# Antibody variants against a probable transcriptional regulator from Pseudomonadota

The target's only histidine sat on a helix, between a leucine and an aspartate, in a site that mixed hydrophobic patches with acidic loops. The target was a probable transcriptional regulator from Pseudomonadota, and the binder was an antibody Fv.

Target: MENTTKPLTARAVFARNLRIARRLHDVSQEALALQAGMSRTYVSEIERGERNVSIDNMGALADALGVALRDLVDPEMFGGLLDKANK

Starting design: VH: QVQLVQSGAEVKKPGSSVKVSCKASGGSFSRYTIHWVRQAPGQGLEWMGGILPIYGTTDYNQRFKGRVTITADESTSTAYMELSSLRSEDTAVYYCARDLFPSILLVVFAYWGQGTLVTVSS VL: DIVMTQTPLSLSVTPGQPASISCRSSQSLVLGIVSGYVHWYLQKPGQSPQLLIYFVSKRASGVPDRFSGSGSGTDFTLKISRVEAEDVGVYYCMQALQSPYTFGQGTKLEIK

Predicted structure:
Amino acid sequence: MENTTKPLTARAVFARNLRIARRLHDVSQEALALQAGMSRTYVSEIERGERNVSIDNMGALADALGVALRDLVDPEMFGGLLDKANK
Amino acid sequence: QVQLVQSGAEVKKPGSSVKVSCKASGGSFSRYTIHWVRQAPGQGLEWMGGILPIYGTTDYNQRFKGRVTITADESTSTAYMELSSLRSEDTAVYYCARDLFPSILLVVFAYWGQGTLVTVSS
Amino acid sequence: DIVMTQTPLSLSVTPGQPASISCRSSQSLVLGIVSGYVHWYLQKPGQSPQLLIYFVSKRASGVPDRFSGSGSGTDFTLKISRVEAEDVGVYYCMQALQSPYTFGQGTKLEIK
Repeated sequence: MENTTKPLTARAVFARNLRIARRLHDVSQEALALQAGMSRTYVSEIERGERNVSIDNMGALADALGVALRDLVDPEMFGGLLDKANK
Repeated sequence: QVQLVQSGAEVKKPGSSVKVSCKASGGSFSRYTIHWVRQAPGQGLEWMGGILPIYGTTDYNQRFKGRVTITADESTSTAYMELSSLRSEDTAVYYCARDLFPSILLVVFAYWGQGTLVTVSS
Repeated sequence: DIVMTQTPLSLSVTPGQPASISCRSSQSLVLGIVSGYVHWYLQKPGQSPQLLIYFVSKRASGVPDRFSGSGSGTDFTLKISRVEAEDVGVYYCMQALQSPYTFGQGTKLEIK
């Protein structure tokens, strides 16, 4: 059974994966922002897909969460979790 | 629905080699690391190494330095672990396991094969 | 290598009673603001290990909510609020912060 009707944009993939990775480790947006050297508002906008994030800032966010940047831009990274983790 | 099916039990003599297979089904093979974990009779679990099939990138536990080789065949969705210069202490059940995430940094053994008993005896 | 030390190594529990298993690492498992690259596996008699809890506190699919995990830094705990007969087996913690990935010695849970 399929369920992919259209591919997410790179921005949408990063925003979604960032939120999932952050929540997987029980990290608040404020804590992530502090660790990455950004404002909480900026992190919130990124996670809503409202920002064209520079590669340097994407890297800083990945480092802060201890994940590889390639994981945050992989549309398949959290596929299995998305099916069940919407609570 | 991810399943890992391993090759059957083997009896080997000291000094020989064994190659255990692990065939994956029910998902992407190439993007997920396959790990090998062994368990000697009555003992705990010991990670041996792993491979990310899409790049062929391997990582080995240095305890097995020079004796373990892990490979993958994307066309058959099968990973292999070969252990050389076998000793009686290598008698164990050998498991393959697949990560939950397609990430080399998020190591979580979510799916396990049924195990392969390798017995090393003269 | 990071050594993972479990206590107790054996646990005999009356059905319906709680159980607690401790896992201590030889060095901090903190990376940045992430406090736990620790997973728990259950190996039931005659079976392969199965993932129970990952990243300290996240239950794997199908794991009942009577299982919970907690901890940070070097000290981690698995709790079963009400032990049932199906919980019998050997419980292993594992650190996944750095290679080689290492397991605790295992804790054998039995029903009294």

Every structure and outcome here reflects a computed picture of the interface, with nothing measured in a lab. Binder residues are marked VH or VL and numbered sequentially along each chain; unmarked residues are the target's.

## Trial 1: VL V34Y

VL V34, in CDR-L1, rested against H25 and L65. Swapping in tyrosine gave a much weaker predicted binder than the start, which remained the running best. No reliable pose emerged; the ring may have been too large for valine's space.

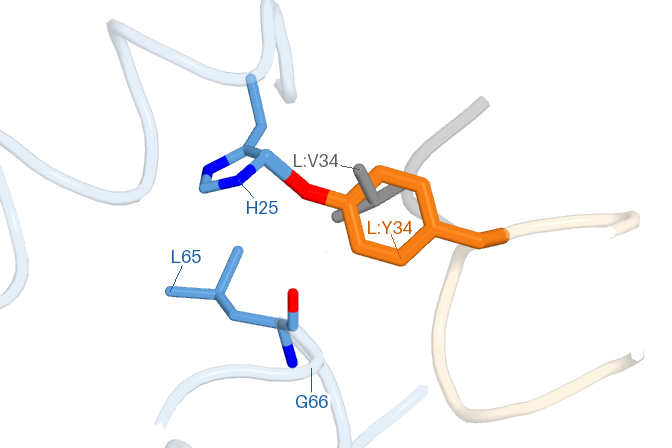
VL V34Y near H25, L65 and G66, with the old side chain gray, the new one orange and target residues blue. In every panel, a dashed line is a polar contact in that particular model; the description keeps to bonds found in a majority of the models.

## Trial 2: VL K58Y

VL K58, in CDR-L2, lay against L24 and formed a salt bridge with D26. Binding-wise, the tyrosine variant was predicted to be badly impaired. Its placement was uncertain, but losing the charge that paired with D26 was a likely cause.

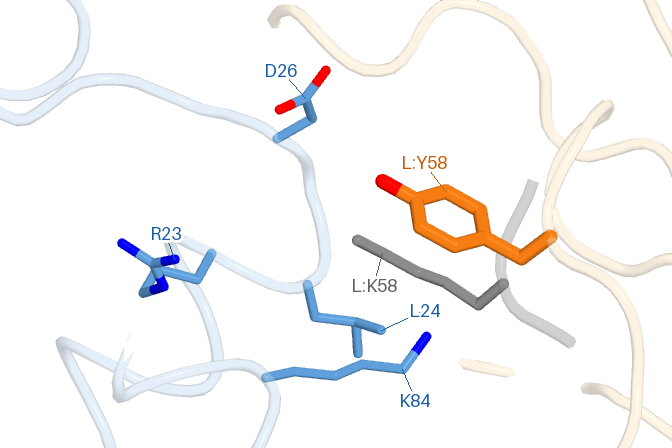
VL K58Y beside R23, L24, D26 and K84.

## Trial 3: VH P102K

VH P102, in CDR-H3, contacted M77. Lysine here was expected to weaken the complex greatly. The variant had no convincing pose. Proline restricts the backbone and offers a compact nonpolar surface, and a flexible, charged residue probably sacrificed both.

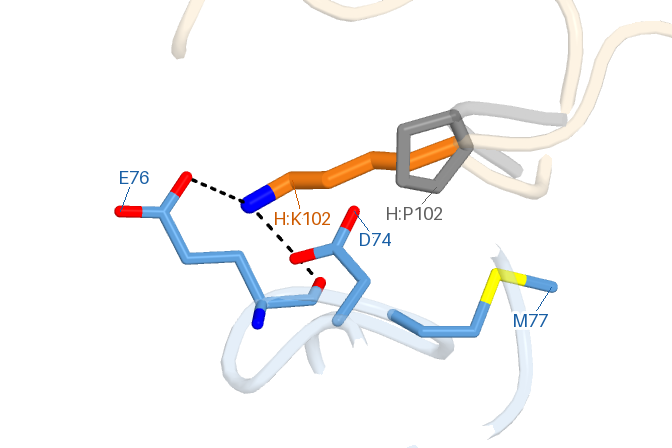
VH P102K with D74, E76 and M77.

## Trial 4: VH P102H

The same proline against M77 became histidine. In silico, affinity declined relative to the running best. The geometry was again unresolved, though the loss suggested that an aromatic ring could not stand in for one that ties back to the backbone.

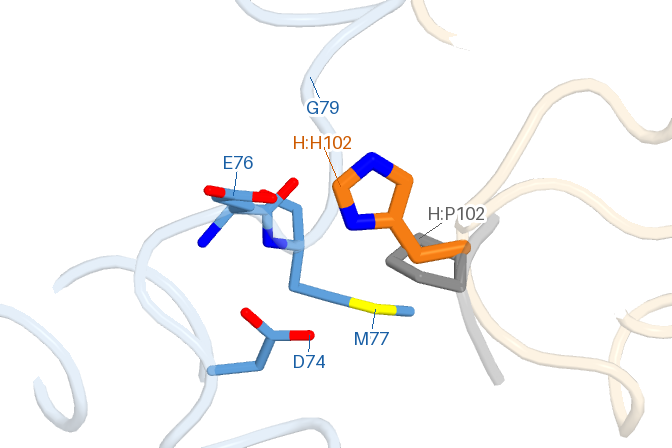
VH P102H near D74, E76, M77 and G79.

## Trial 5: VH S103K

VH S103, in CDR-H3, hydrogen-bonded to D71 and touched M77. The binder bearing lysine was modelled to engage the target far less tightly than the running best. It could not be placed reliably. Although its charge complemented D71, lysine was perhaps too long to reproduce serine's close hydrogen bond.

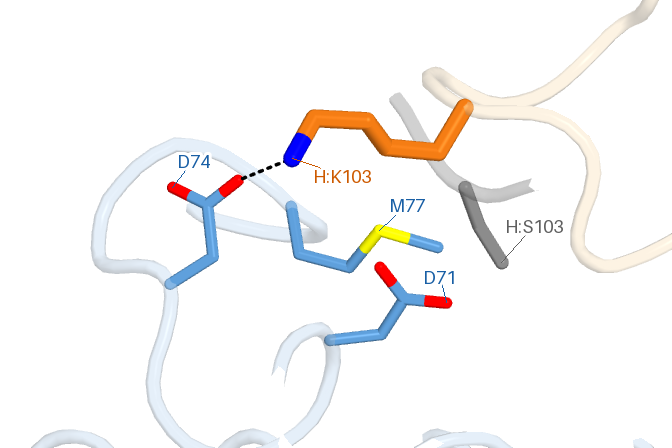
VH S103K alongside D71, D74 and M77.

## Trial 6: VH R31N

VH R31, in CDR-H1, only grazed E76. For predicted binding, asparagine was strongly detrimental. No dependable pose resulted, and so faint a contact did not explain the loss. Longer-range attraction between arginine and the target's acidic loop may have mattered.

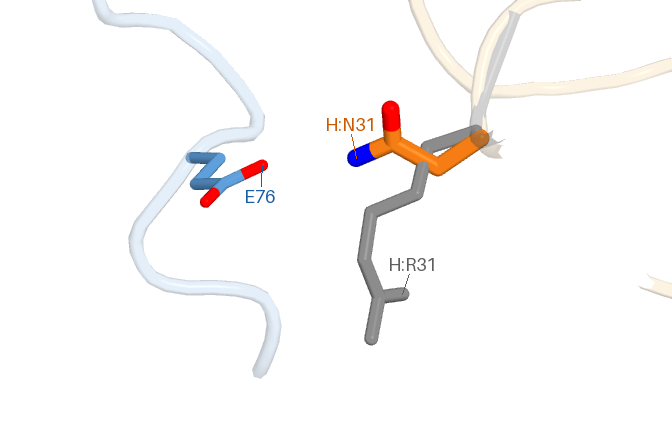
VH R31N near E76, with the variant laid onto the earlier design's pose.

## Trial 7: VH L105P

VH L105, in CDR-H3, covered V67 and A68. With proline swapped in, the design ended up a far weaker binder in the prediction. Its contacts were uncertain. Proline has little reach and no backbone NH, so it may have uncovered V67 or distorted the loop.

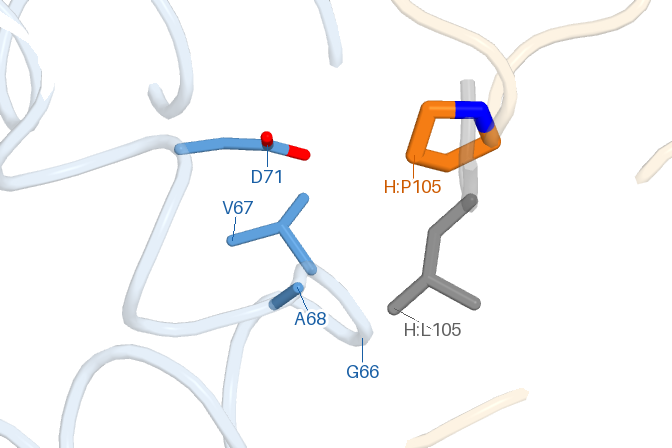
VH L105P with G66, V67, A68 and D71.

## Trial 8: VL K58E

The lysine that touched L24 and paired with D26 became glutamate. Computed binding was severely impaired. No trustworthy pose was obtained, but an acid facing D26 would likely repel it. Together with the tyrosine result, this pointed to a need for positive charge here.

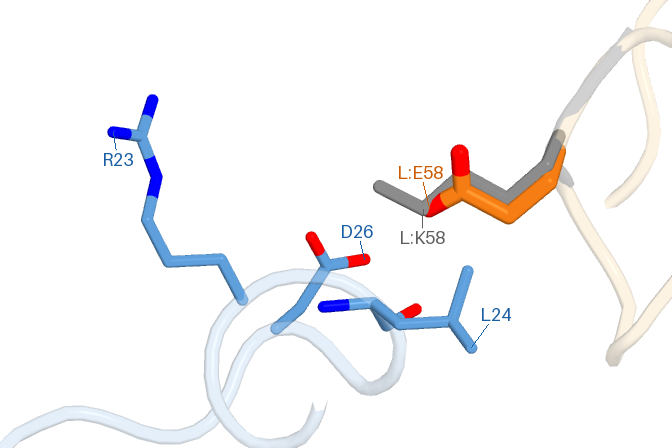
VL K58E overlaid on the earlier design's pose, beside R23, L24 and D26.

## Trial 9: VH I104P

VH I104, in CDR-H3, just brushed R70. Proline was expected to strengthen the complex greatly, and this variant became the running best.

The proline hardly touched R70 either, and the new contacts appeared in CDR-L1: VL S35 made a backbone hydrogen bond with H25, and VL Y37 settled against the same histidine. A plausible reading is that a stiffer CDR-H3 helped seat the whole Fv, so the edit could matter without adding a contact of its own.

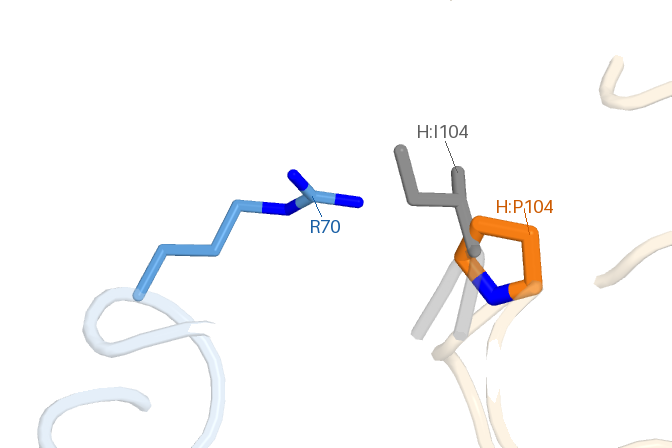
VH I104P next to R70.

## Trial 10: VH L105K

With VH I104P in place, the leucine over V67 and A68 became lysine. In silico, affinity improved over the running best, and the edit was carried forward. Lysine kept only the V67 contact, so packing did not explain the gain. Its hydrocarbon stem may have covered V67 while its charge suited the acidic surroundings, although no salt bridge appeared.

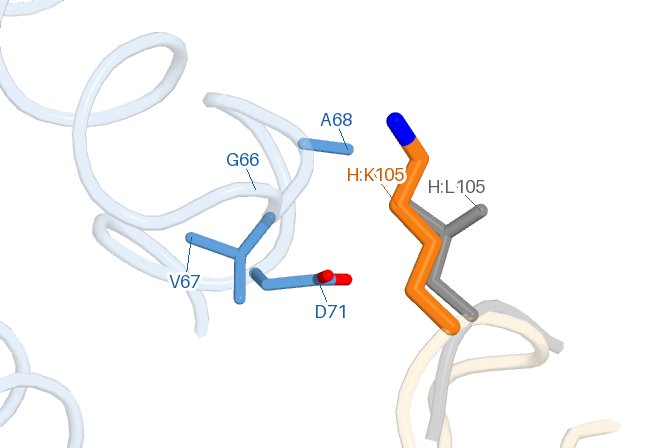
VH L105K beside G66, V67, A68 and D71.

## Trial 11: VH F101S

VH F101, in CDR-H3, nestled among L24, F78 and L81. The binder bearing serine was predicted to hold the target much less tightly than the running best. It had no well-defined pose. A small polar side chain presumably could not cover the hydrophobic patch that the ring had occupied.

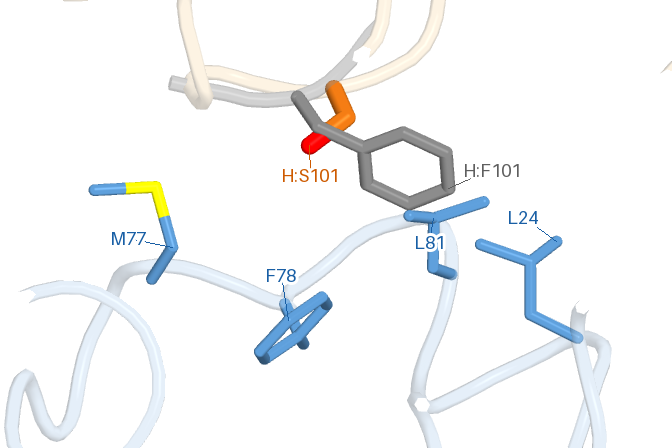
VH F101S among L24, M77, F78 and L81.

## Trial 12: VH L106V

In the running best, VH L106 of CDR-H3 leaned on M77. For modelled binding, valine was highly detrimental. It scarcely reached the methionine. Both side chains are hydrophobic, so valine's shorter length or its branching close to the backbone was the likely problem.

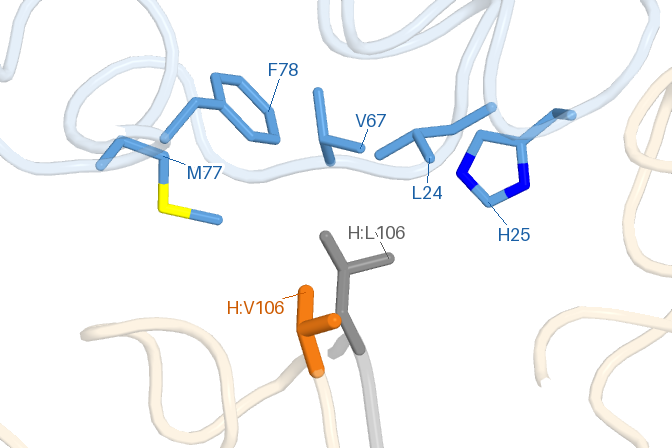
VH L106V with L24, H25, V67, M77 and F78.

## Trial 13: VL G36N

VL G36, in CDR-L1, had no consistent contact with the target. Swapping in asparagine produced a stronger predicted binder, which became the running best.

The new residue hydrogen-bonded to the backbone of L24 and to H25, and also lay against the histidine. An amide can both donate and accept hydrogen bonds, which probably let it use polar partners that glycine, lacking a side chain, could not reach.

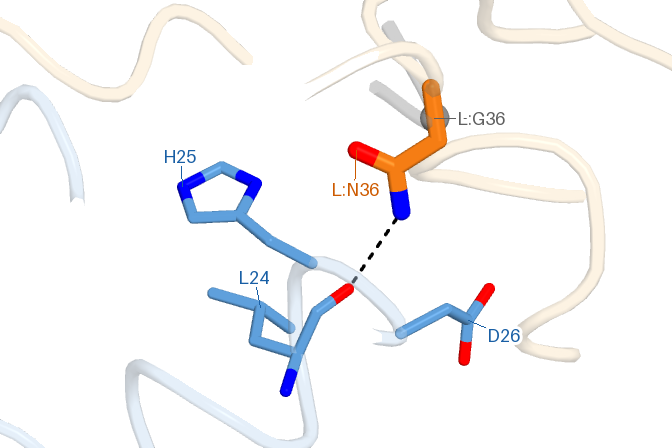
VL G36N alongside L24, H25 and D26.

## Trial 14: VH P102S

VH P102 still rested on M77. Binding-wise, the serine variant was computed to be impaired. Serine formed a hydrogen bond to the M77 backbone, while VL I33 lost its contact with L32. As with lysine and histidine, giving up proline's shape and rigidity seemed costly, even with a new bond in exchange.

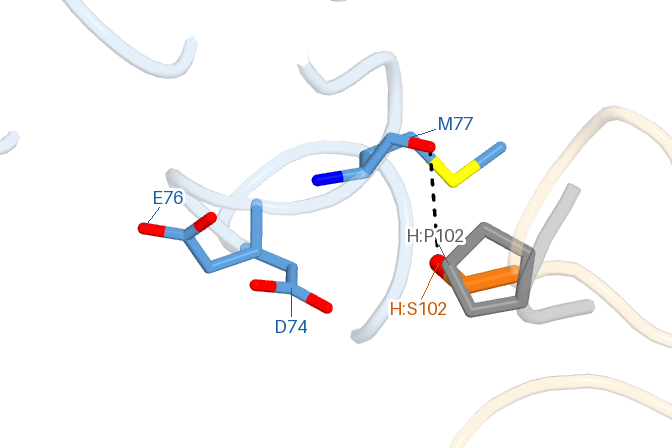
VH P102S near D74, E76 and M77.

## Trial 15: VL Y54R

VL Y54, a framework residue, pressed against L24. Arginine was expected to weaken the complex. It only skimmed L24 and L81, although VH F101 gained a contact with M77 and VL N36 a hydrogen bond to the H25 backbone. Those additions apparently did not replace a flat aromatic face on the leucine.

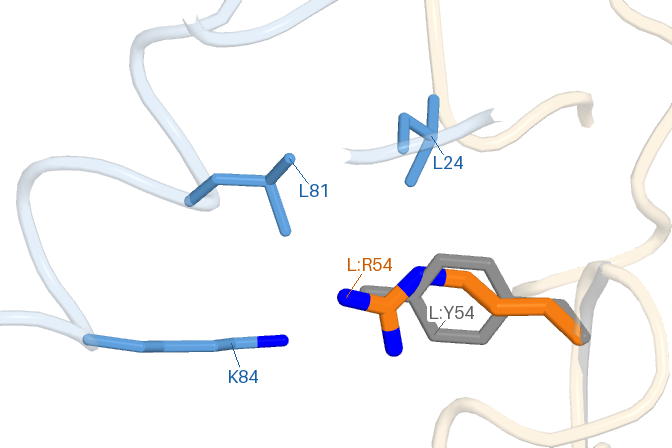
VL Y54R beside L24, L81 and K84.

## Trial 16: VL I33F

VL I33, in CDR-L1, fitted against V27, L32 and Q35. In silico, the phenylalanine variant's affinity fell far below that of the running best. The ring kept V27 and Q35 but exchanged L32 for A31 and A64, suggesting that it could not settle where the branched isoleucine had.

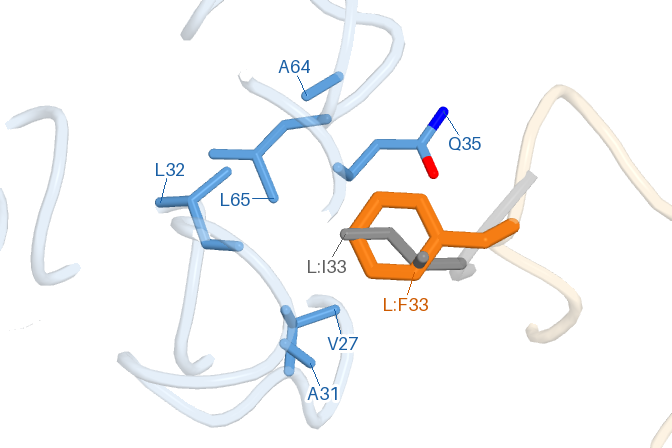
VL I33F among V27, A31, L32, Q35, A64 and L65.

## Trial 17: VH S103W

The serine that bonded to D71 and touched M77 became tryptophan. This binder was predicted to engage the target far less tightly than the running best.

The indole spread across N17, A21, D71, L72, M77 and F78. Elsewhere, VH R31 gained packing with E76, VL L31 with G66, and VL I33 with A31. However, the D71 hydrogen bond disappeared, VH L106 left V67, and VL Y54 left L24. Like lysine, tryptophan was probably too large here, and its extra contacts may have come at the cost of better-fitting ones.

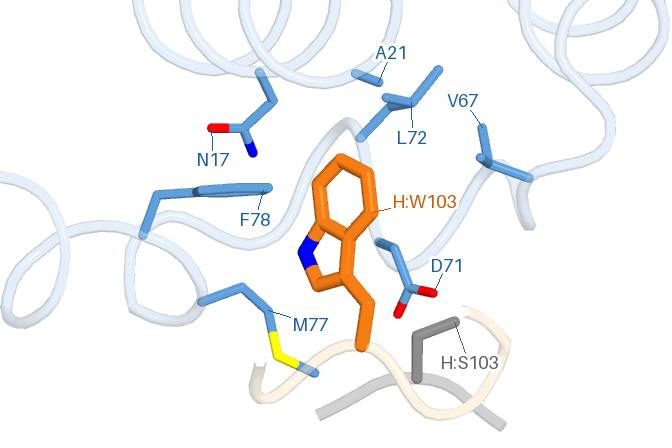
VH S103W with N17, A21, V67, D71, L72, M77 and F78.

## Trial 18: VH K105R

VH K105 lay on V67. For predicted binding, arginine was roughly neutral, so the running best kept lysine. Arginine touched both V67 and A68, while VH L106 lost V67. These shifts may have cancelled out, and either long, positive side chain appeared to suit the position.

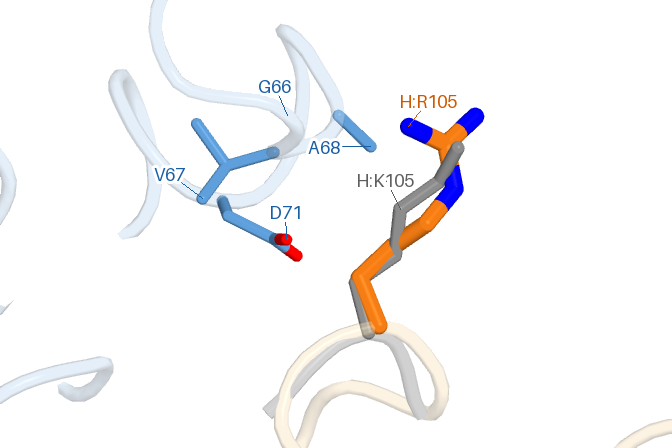
VH K105R near G66, V67, A68 and D71.

## The overall best design

The top-ranked variant carried VH I104P + VH L105K + VL G36N. It had a confidently modelled interface and was predicted to bind far better than the start.

Final design: VH: QVQLVQSGAEVKKPGSSVKVSCKASGGSFSRYTIHWVRQAPGQGLEWMGGILPIYGTTDYNQRFKGRVTITADESTSTAYMELSSLRSEDTAVYYCARDLFPSPKLVVFAYWGQGTLVTVSS VL: DIVMTQTPLSLSVTPGQPASISCRSSQSLVLGIVSNYVHWYLQKPGQSPQLLIYFVSKRASGVPDRFSGSGSGTDFTLKISRVEAEDVGVYYCMQALQSPYTFGQGTKLEIK

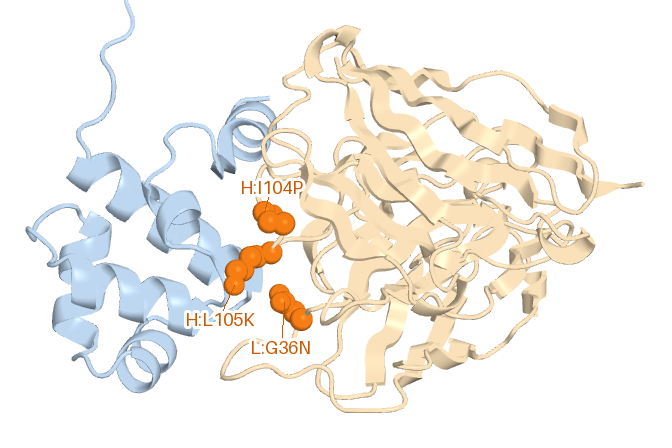
The whole final complex, with the target pale blue, the binder pale orange and the side chains that differ from the start as orange spheres.

## What this target wants from a binder

In CDR-H3, the predictions favored an aromatic ring at VH F101 against L24, F78 and L81, proline at VH P102 against M77, and a small hydroxyl at VH S103 for D71. They preferred rigidity at VH P104, lysine or arginine at VH position 105 over V67, and leucine's reach at VH L106. Arginine was also favored at VH R31, which formed a salt bridge with D74 in the final model.

On the VL side, the favored interface centered on L24, H25 and D26. VL N36 supplied a hydrogen-bonding amide, VL Y37, VL Y54 and VL F55 supplied aromatic surfaces, and VL K58 supplied the positive charge for D26. Compact, branched side chains suited VL I33 and VL V34.

The predictions argued against large rings at those two positions, bulk at VH S103, shortening VH F101 or VH L106, replacing VH P102, and arginine at VL Y54. They also disfavored removing the positive charge at VL K58 or VH R31. Proline depended on exact placement: it was favored at VH positions 102 and 104 and strongly disfavored at VH position 105.